# Reviewing an antibody Fv against a Vibrio LysR family regulator

A phenylalanine on one of the target's helices offers a hydrophobic foothold in a site otherwise rich in charged side chains and loop backbone. The target is a LysR family transcriptional regulator from Vibrio, possibly a single domain of it, and the binder is an antibody Fv. Every structure and binding effect here is computed by a prediction model, and none is measured.

Target sequence: MNVLTSIKSFIVTVEEGSFTGAAKKIGVSKSLVSRHVRELEAYLNTRLLNRSTKSLSLTEVGRRYFNEAHGLVDGIEDLNDSLRFDSSEMICSSQTGHL

Starting binder: VH: EVQLQQSGPELVQPGASVKISCKTSGYSFTDGHMHWVKQSHGKSLEWIGGIFPLLNKISYKQSFKDKATLTVDKSSSTAYMELNSLTSEDSAVYYCATTNLKYWGQGTLVTVSA VL: DILLTQSPAILSVSPGERVSFSCRASQSVSEFLHWFQQRINGSPRLLIEYADELVSGIPSRFSGSGSGTDFTLTINSVESEDIADYYCQQSYKTPYTFGSGTKLEIK

In silico complex, binder last:
């Protein structure tokens, strides 16, 4: 199990408000998204989501985790995008030790 | 049961401002989005913008960026939309709606007098 | 902005008939296309989300299909309570947009 993939599945599920919307956005099955979140909860030894029939909601720990993890994942994606963009134009000197 | 209760109809003069409220119950207000939608008489629906309180993120359709201001009060589970500098083109029914536009308020009629 | 074109503007059918509503997007919205019903003096009501997912509590006579740019809402046996305006809406890209609607009339 890839922890980062499971964290992304959780983050997108919260942002979309549904496992269905998250699955479509990521391009995987709904069952895989749901499994990623359950695996993350098992890894962290806590529940992050209340699985209500009316709407998706977070546990108290889930809200805290989302807020902290969202920023970290955005930071990683920004870093990756910066390197991909720079690599297609002008590269190596801007990457060494400055991020 | 999820319920969105909007404030009552408004009759206002051109140039005035109006603030519409949308009180939620049965919905995890801070964990979801709140959207606002305009419907002019006999016309289609137009998305105004949305707010995601969990991230303090607000998005507006460009044409409403200087017209509408979206805010929330988390403690009362109430969302607000303020419309400024009203003209007759702003006369419409305004709706609030939850994430994915799943649950809707009853609508607030705003009439800008001539 | 993504333009959603609904056709026809008006559908007039007899009770029990099958009816289909068309929505075409000016660019791909993947599966982020949703269908709403609005009865006279009512708020919009979500029927189908993500192109083909029937919302809980919506009668099974409603179904949706499509992906990308071409989408269809179908009522397999129209009932008198289905008199309403029907809208498609995309959530693929902001600003979210709605189609102009199709009015369903029952003879």
């Amino acid at each position: 199990m890839n922890v980062l993939t499971s964290i992304k599945s959780f983050i997108v599920t919260v942002e979309e408000g549904s496992f269905t919307g998250a699955a479509k956005k990521i391009g995987v099955s709904k069952s895989l998204v749901s499994r990623h979140v359950r695996e993350l909860e098992a890894y962290l030894n806590t529940r992050l989501l209340n699985r209500s029939t009316k709407s998706l909601s977070l546990t108290e720990v889930g809200r805290r985790y989302f807020n902290e993890a969202h920023g970290l994942v955005d930071g990683i994606e920004d870093l990756n995008d910066s390197l991909r963009f720079d690599s297609s134009e002008m590269i190596c000197s801007s990457q060494t030790g400055h991020l | 049961e999820v319920q969105l209760q909007q404030s009552g109809p408004e009759l206002v003069q051109p140039g005035a401002s109006v603030k519409i409220s949308c009180k939620t119950s049965g919905y995890s207000f801070t964990d979801g989005h709140m959207h606002w939608v305009k419907q002019s008489h006999g016309k289609s629906l137009e998305w105004i913008g949305g707010i995601f309180p969990l991230l303090n993120k607000i998005s507006y359709k460009q044409s409403f960026k200087d017209k509408a201001t979206l805010t929330v009060d988390k403690s009362s589970s109430t969302a607000y939309m303020e419309l400024n500098s009203l003209t007759s083109e702003d006369s419409a029914v305004y709706y609030c709606a939850t994430t994915n536009l799943k649950y809707w308020g009853q609508g607030t009629l705003v009439t800008v007098s001539a | 902005d993504i333009l959603l074109t609904q056709s026809p503007a008006i559908l007039s059918v007899s009770p029990g008939e099958r009816v289909s509503f068309s929505c075409r997007a000016s660019q791909s919205v993947s599966e982020f296309l949703h269908w709403f019903q609005q009865r006279i003096n009512g708020s919009p009501r979500l029927l189908i989300e993500y192109a083909d997912e029937l919302v809980s509590g919506i009668p099974s006579r409603f179904s949706g299909s499509g992906s990308g740019t071409d989408f269809t809402l179908t009522i397999n046996s129209v009932e008198s309570e289905d008199i309403a305006d029907y809208y498609c809406q995309q959530s693929y890209k902001t600003p979210y947009t709605f189609g102009s609607g199709t009015k369903l009339e029952i003879k």

Residues are numbered sequentially along each chain, with no antibody numbering scheme. At the start, the binder's heavy-chain CDRs meet target Phe66, Arg63 and His70, along with Glu15, Glu16 and the loop spanning Lys54 to Leu58. The light-chain CDRs cover target Ser18, Thr20, Gly21, Lys24 and Lys25. Each step makes one swap in the running best.

## 1. Light-chain S30G

Light-chain Ser30, in CDR-L1, has no lasting contact with the target. For the S30G variant, we'd expect binding to be on par with the running best's. Glycine makes no contact either, so the hydroxyl seems dispensable. The starting design stays in place.

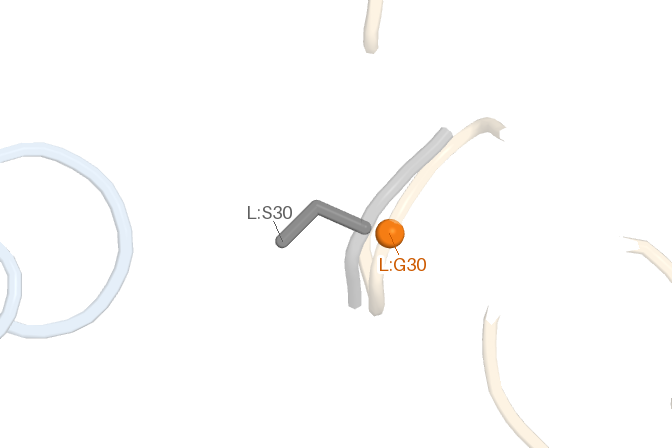
Light-chain S30G, with no target residue near enough to draw; close-ups show the old side chain in gray, the new one in orange and target residues in blue. Throughout, dashed lines are the polar contacts of just the one model drawn; the text follows the consensus of the predictions, so the two can differ.

## 2. Light-chain K93Q

Light-chain Lys93, in CDR-L3, does not consistently reach the target. Basically, K93Q pushes predicted binding sharply downward, and the swap is dropped. The model can no longer place the binder with confidence. The lost charge might matter at a distance, but the contacts offer no explanation.

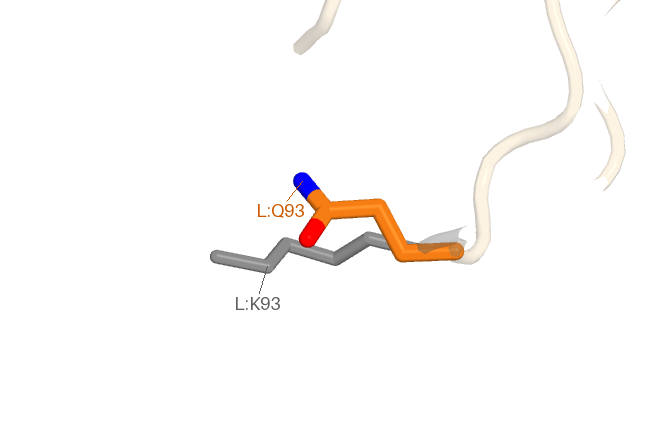
Light-chain K93Q, with no target residue in drawing range.

## 3. Heavy-chain T99K

Heavy-chain Thr99, in CDR-H3, only grazes target Glu16 and Gly17. The T99K form of the binder is predicted to grip the target far less tightly, and it is set aside. No reliable binding position emerges. Lysine might seem a natural partner for Glu16, but its long side chain probably cannot fit where the compact threonine sits.

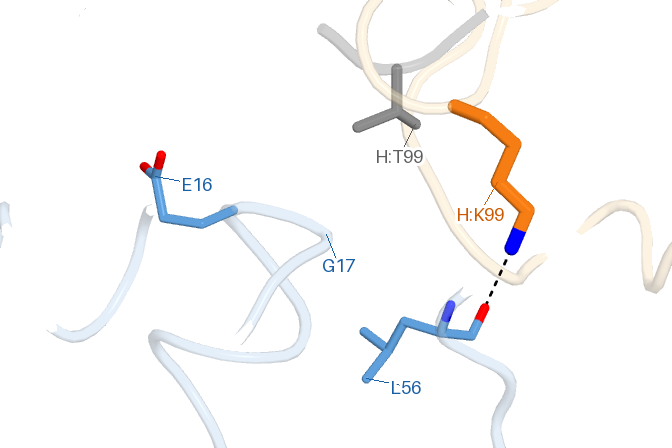
Heavy-chain T99K with target Glu16, Gly17 and Leu56.

## 4. Heavy-chain N56D

Heavy-chain Asn56, in CDR-H2, makes no sustained target contact. N56D, applied to this binder, yields predicted binding about equivalent to the running best's. Aspartate also stays clear of the target, so a similar shape with a negative charge appears to be tolerated. Asn56 remains.

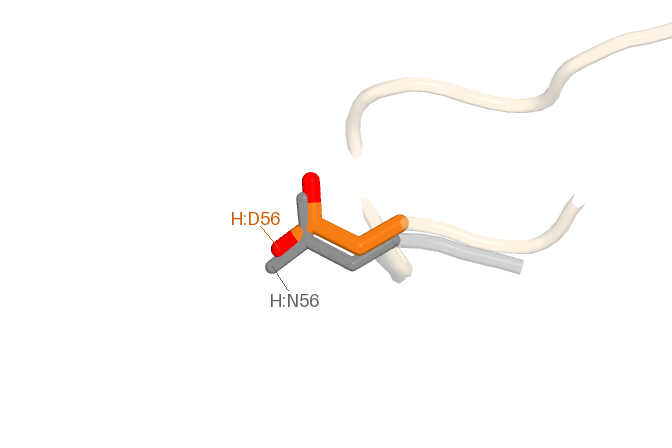
Heavy-chain N56D, with no target residue close enough to show.

## 5. Heavy-chain Y103S

Heavy-chain Tyr103, in CDR-H3, hydrogen-bonds to the backbone of target Lys54. For the Y103S variant, we'd expect binding to be about level with the running best's. The much shorter serine loses touch with the target, which suggests that this bond contributes little, perhaps because water can replace it. The swap is not carried forward.

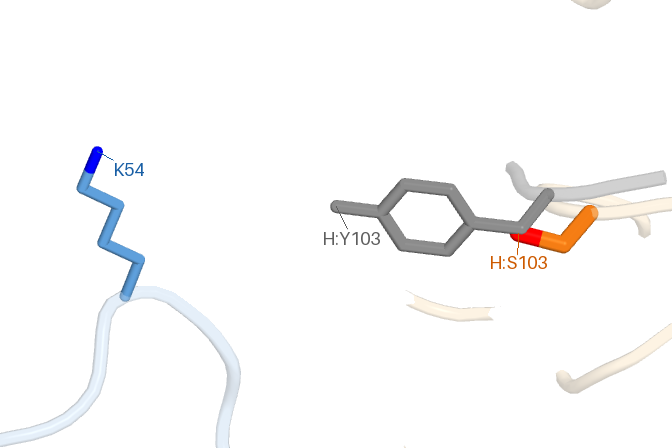
Heavy-chain Y103S beside target Lys54.

## 6. Light-chain E31G

Light-chain Glu31, in CDR-L1, lies against target Lys24 and forms a salt bridge with it. Basically, E31G pushes predicted binding upward, and this variant becomes the running best.

Glycine only brushes Lys24, while light-chain Glu53 gains a hydrogen bond to target Thr20. An exposed salt bridge often earns little, since both partners give up water and freedom of movement to form it. Removing the glutamate may let the light chain settle better against this helix.

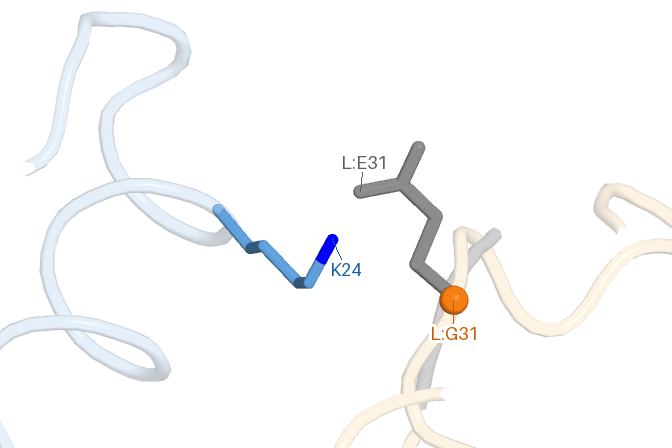
Light-chain E31G beside target Lys24.

## 7. Light-chain F32N

Light-chain Phe32, in CDR-L1, rests against target Lys24 and Lys25. The F32N form of the binder is predicted to grip the target much less tightly, so Phe32 stays. The model finds no convincing arrangement of the complex. Lysines have long hydrocarbon stems that an aromatic ring can cover, and a small polar amide is probably a poor substitute.

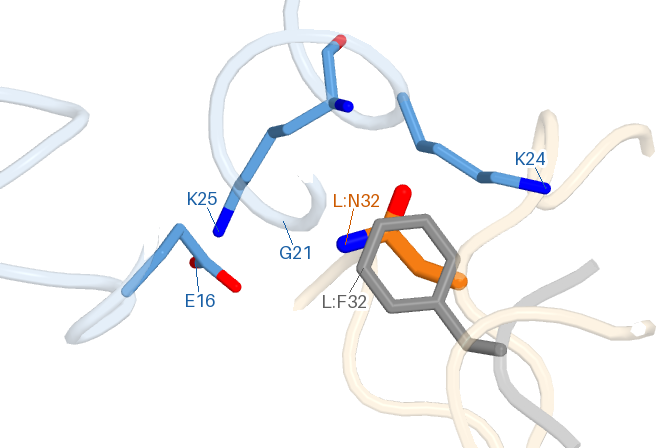
Light-chain F32N with target Glu16, Gly21, Lys24 and Lys25.

## 8. Heavy-chain P53I

Heavy-chain Pro53, in CDR-H2, has no regular contact with the target. P53I, applied to this binder, yields a tighter binder in the prediction. It joins light-chain E31G in the running best.

Isoleucine does not engage the target itself. However, neighboring heavy-chain Phe52 now lies against target Val14, and light-chain Tyr50 adds packing against target Ser18. The benefit looks indirect: replacing proline may let CDR-H2 present Phe52 better and adjust how the whole Fv sits.

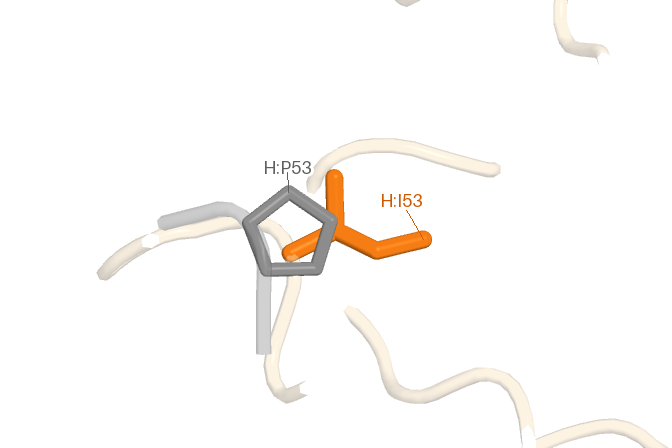
Heavy-chain P53I, with no target residue near enough to appear.

## 9. Heavy-chain L101S

Heavy-chain Leu101, in CDR-H3, has no persistent target contact. For the L101S variant, we'd expect binding to be weaker than the running best's, and leucine is kept. Serine makes no contact either, so the interface does not explain the loss. Leucine may support the loop from within, positioning heavy-chain Asn100 next door.

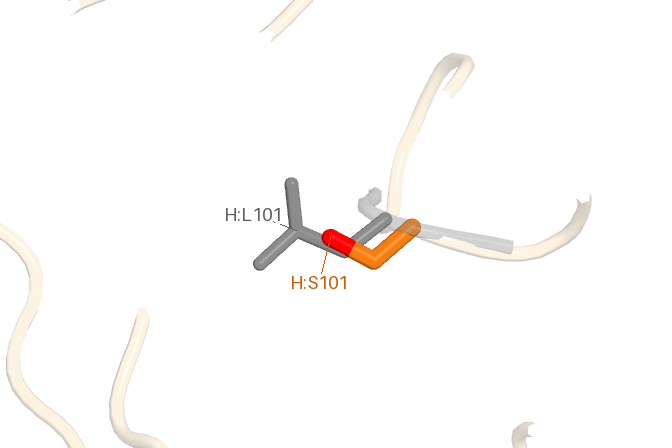
Heavy-chain L101S, with no target residue within drawing distance.

## 10. Heavy-chain F52P

Heavy-chain Phe52, in CDR-H2, nestles against target Val14, Glu15 and Phe66. Basically, F52P pushes predicted binding steeply downward, and it is discarded. Proline holds none of those contacts, and light-chain Tyr50 loses its packing against target Ser18. The likely cost is the large ring covering this partly hydrophobic patch, though proline may also distort the loop.

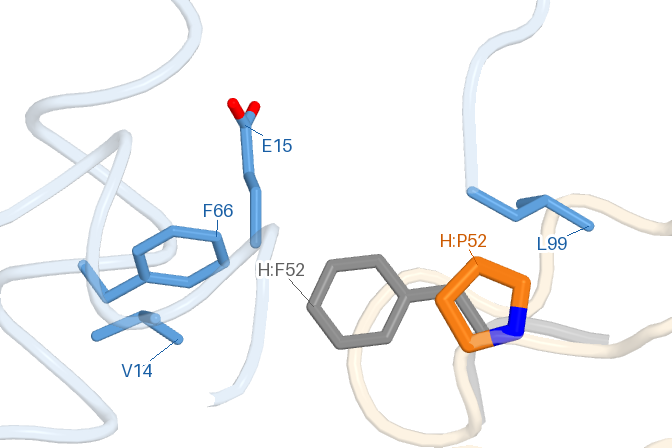
Heavy-chain F52P with target Val14, Glu15, Phe66 and Leu99.

## 11. Light-chain Y96A

Light-chain Tyr96, in CDR-L3, makes no dependable contact with the target. The Y96A form of the binder is predicted to grip the target about as tightly, leaving the running best unchanged. Alanine picks up a contact with Leu99, the last residue of the target sequence. A flexible tail may simply be filling the vacated space, to little benefit.

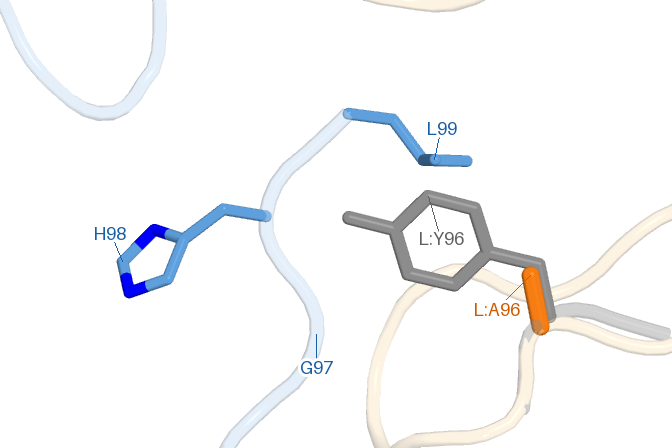
Light-chain Y96A with target Gly97, His98 and Leu99.

## 12. Heavy-chain K57P

Heavy-chain Lys57, in CDR-H2, just skims target Leu99. K57P, applied to this binder, yields a far looser binder in the prediction and is not retained. The binder's placement becomes uncertain. So faint a contact hardly accounts for this. More plausibly, proline restricts the backbone and removes its amide hydrogen, upsetting the loop that carries heavy-chain Phe52, Leu54 and Leu55.

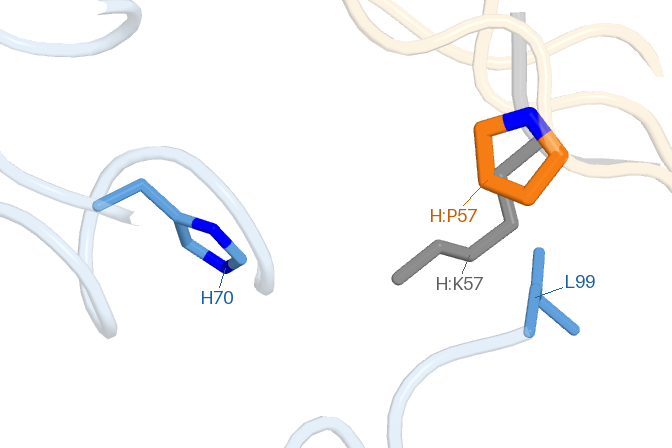
Heavy-chain K57P with target His70 and Leu99.

## 13. Light-chain F32Q

In the running best, light-chain Phe32 still covers target Lys24 and Lys25. For the F32Q variant, we'd expect binding to be much weaker, so the ring stays. Glutamine makes only glancing contact with target Glu16, Gly21, Lys24 and Lys25, and light-chain Tyr50 stops packing against target Ser18. Since asparagine also fares badly, the position appears to need a broad nonpolar face that neither amide supplies.

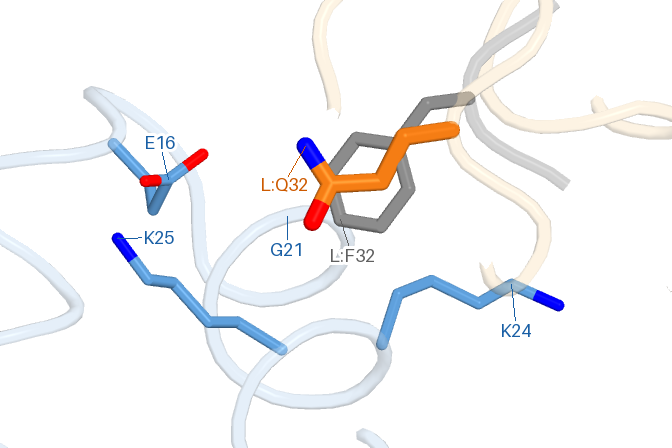
Light-chain F32Q with target Glu16, Gly21, Lys24 and Lys25.

## 14. Heavy-chain L55H

Heavy-chain Leu55, in CDR-H2, sits against target Phe66 and His70. Basically, L55H pushes predicted binding downward, and leucine is retained.

Histidine keeps the same partners. Heavy-chain His33, His35 and Trp47 gain contact with target Leu99, while light-chain Tyr50 loses its packing against target Ser18. The more polar imidazole probably suits the Phe66 surface less well than leucine, and the added contacts with the tail do not appear to compensate.

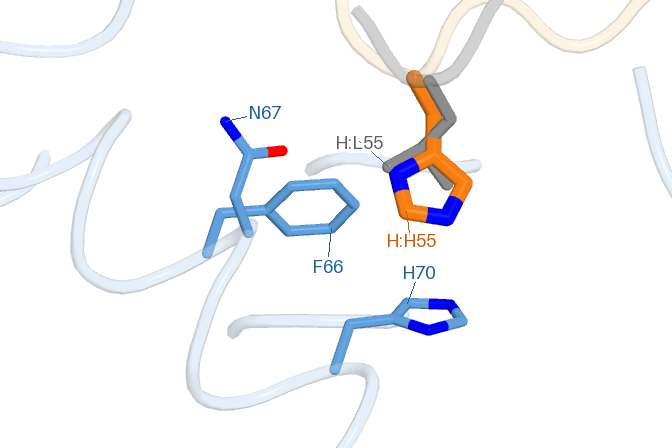
Heavy-chain L55H with target Phe66, Asn67 and His70.

## 15. Heavy-chain D31W

Heavy-chain Asp31, in CDR-H1, forms a salt bridge with target Arg63, and it both touches target Leu58 and hydrogen-bonds to its backbone. The D31W form of the binder is predicted to grip the target far less tightly, and it is dropped. The model settles on no trustworthy complex. Tryptophan cannot supply the carboxylate's charge pairing, and its bulk probably crowds the loop around Leu58.

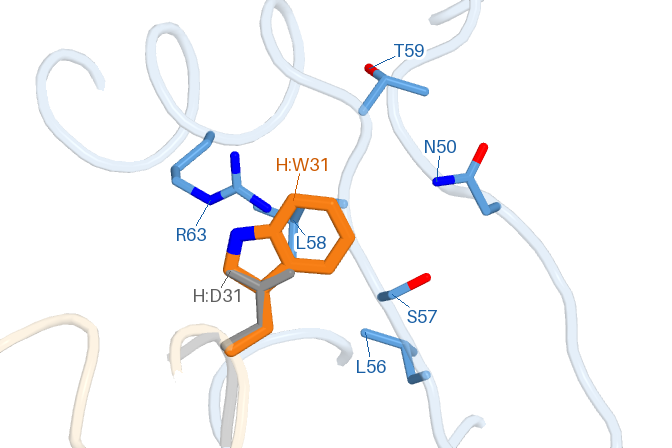
Heavy-chain D31W, laid onto the earlier design's pose, with target Asn50, Leu56, Ser57, Leu58, Thr59 and Arg63.

## The resulting design

The best design overall carries light-chain E31G + heavy-chain P53I. It is predicted to bind far better than the start, with a confidently modelled interface.

Final binder: VH: EVQLQQSGPELVQPGASVKISCKTSGYSFTDGHMHWVKQSHGKSLEWIGGIFILLNKISYKQSFKDKATLTVDKSSSTAYMELNSLTSEDSAVYYCATTNLKYWGQGTLVTVSA VL: DILLTQSPAILSVSPGERVSFSCRASQSVSGFLHWFQQRINGSPRLLIEYADELVSGIPSRFSGSGSGTDFTLTINSVESEDIADYYCQQSYKTPYTFGSGTKLEIK

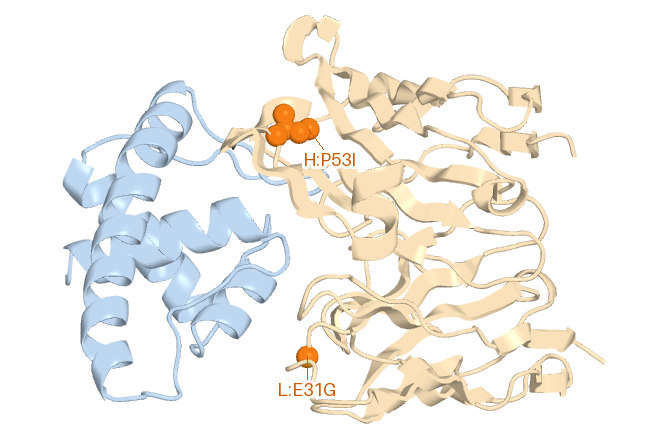
The whole final complex, with the target in pale blue, the binder in pale orange and the side chains that differ from the start as orange spheres.

## What this target wants from a binder

The predictions favor nonpolar cover around target Phe66, with an aromatic ring at heavy-chain position 52 and leucine at 55. Heavy-chain Leu54 joins this patch but is untested. Beside it, they favor a compact acidic residue at heavy-chain 31, pairing with target Arg63 and bonding to the Leu58 backbone.

Across target Lys24 and Lys25, they favor the ring of light-chain Phe32, with glycine preferred over the salt-bridging glutamate at light-chain 31. Light-chain Tyr50 and Glu53 hydrogen-bond to target Ser18 and Thr20, respectively. Heavy-chain His33, Asn100 and Lys102 bond to the backbone of target Glu15, Glu16 and Thr53, in that order. No swap tests these polar residues, so their individual worth is unknown.

Positions with little direct contact also matter: the predictions prefer heavy-chain Ile53, Thr99 and Leu101, and light-chain Lys93, to the alternatives tried. They argue against proline at heavy-chain 52, 53 or 57, polar amides at light-chain 32, and large side chains at heavy-chain 31 or 99. Extra contact with the target's terminal Leu99 brings no predicted gain in the variants that show it.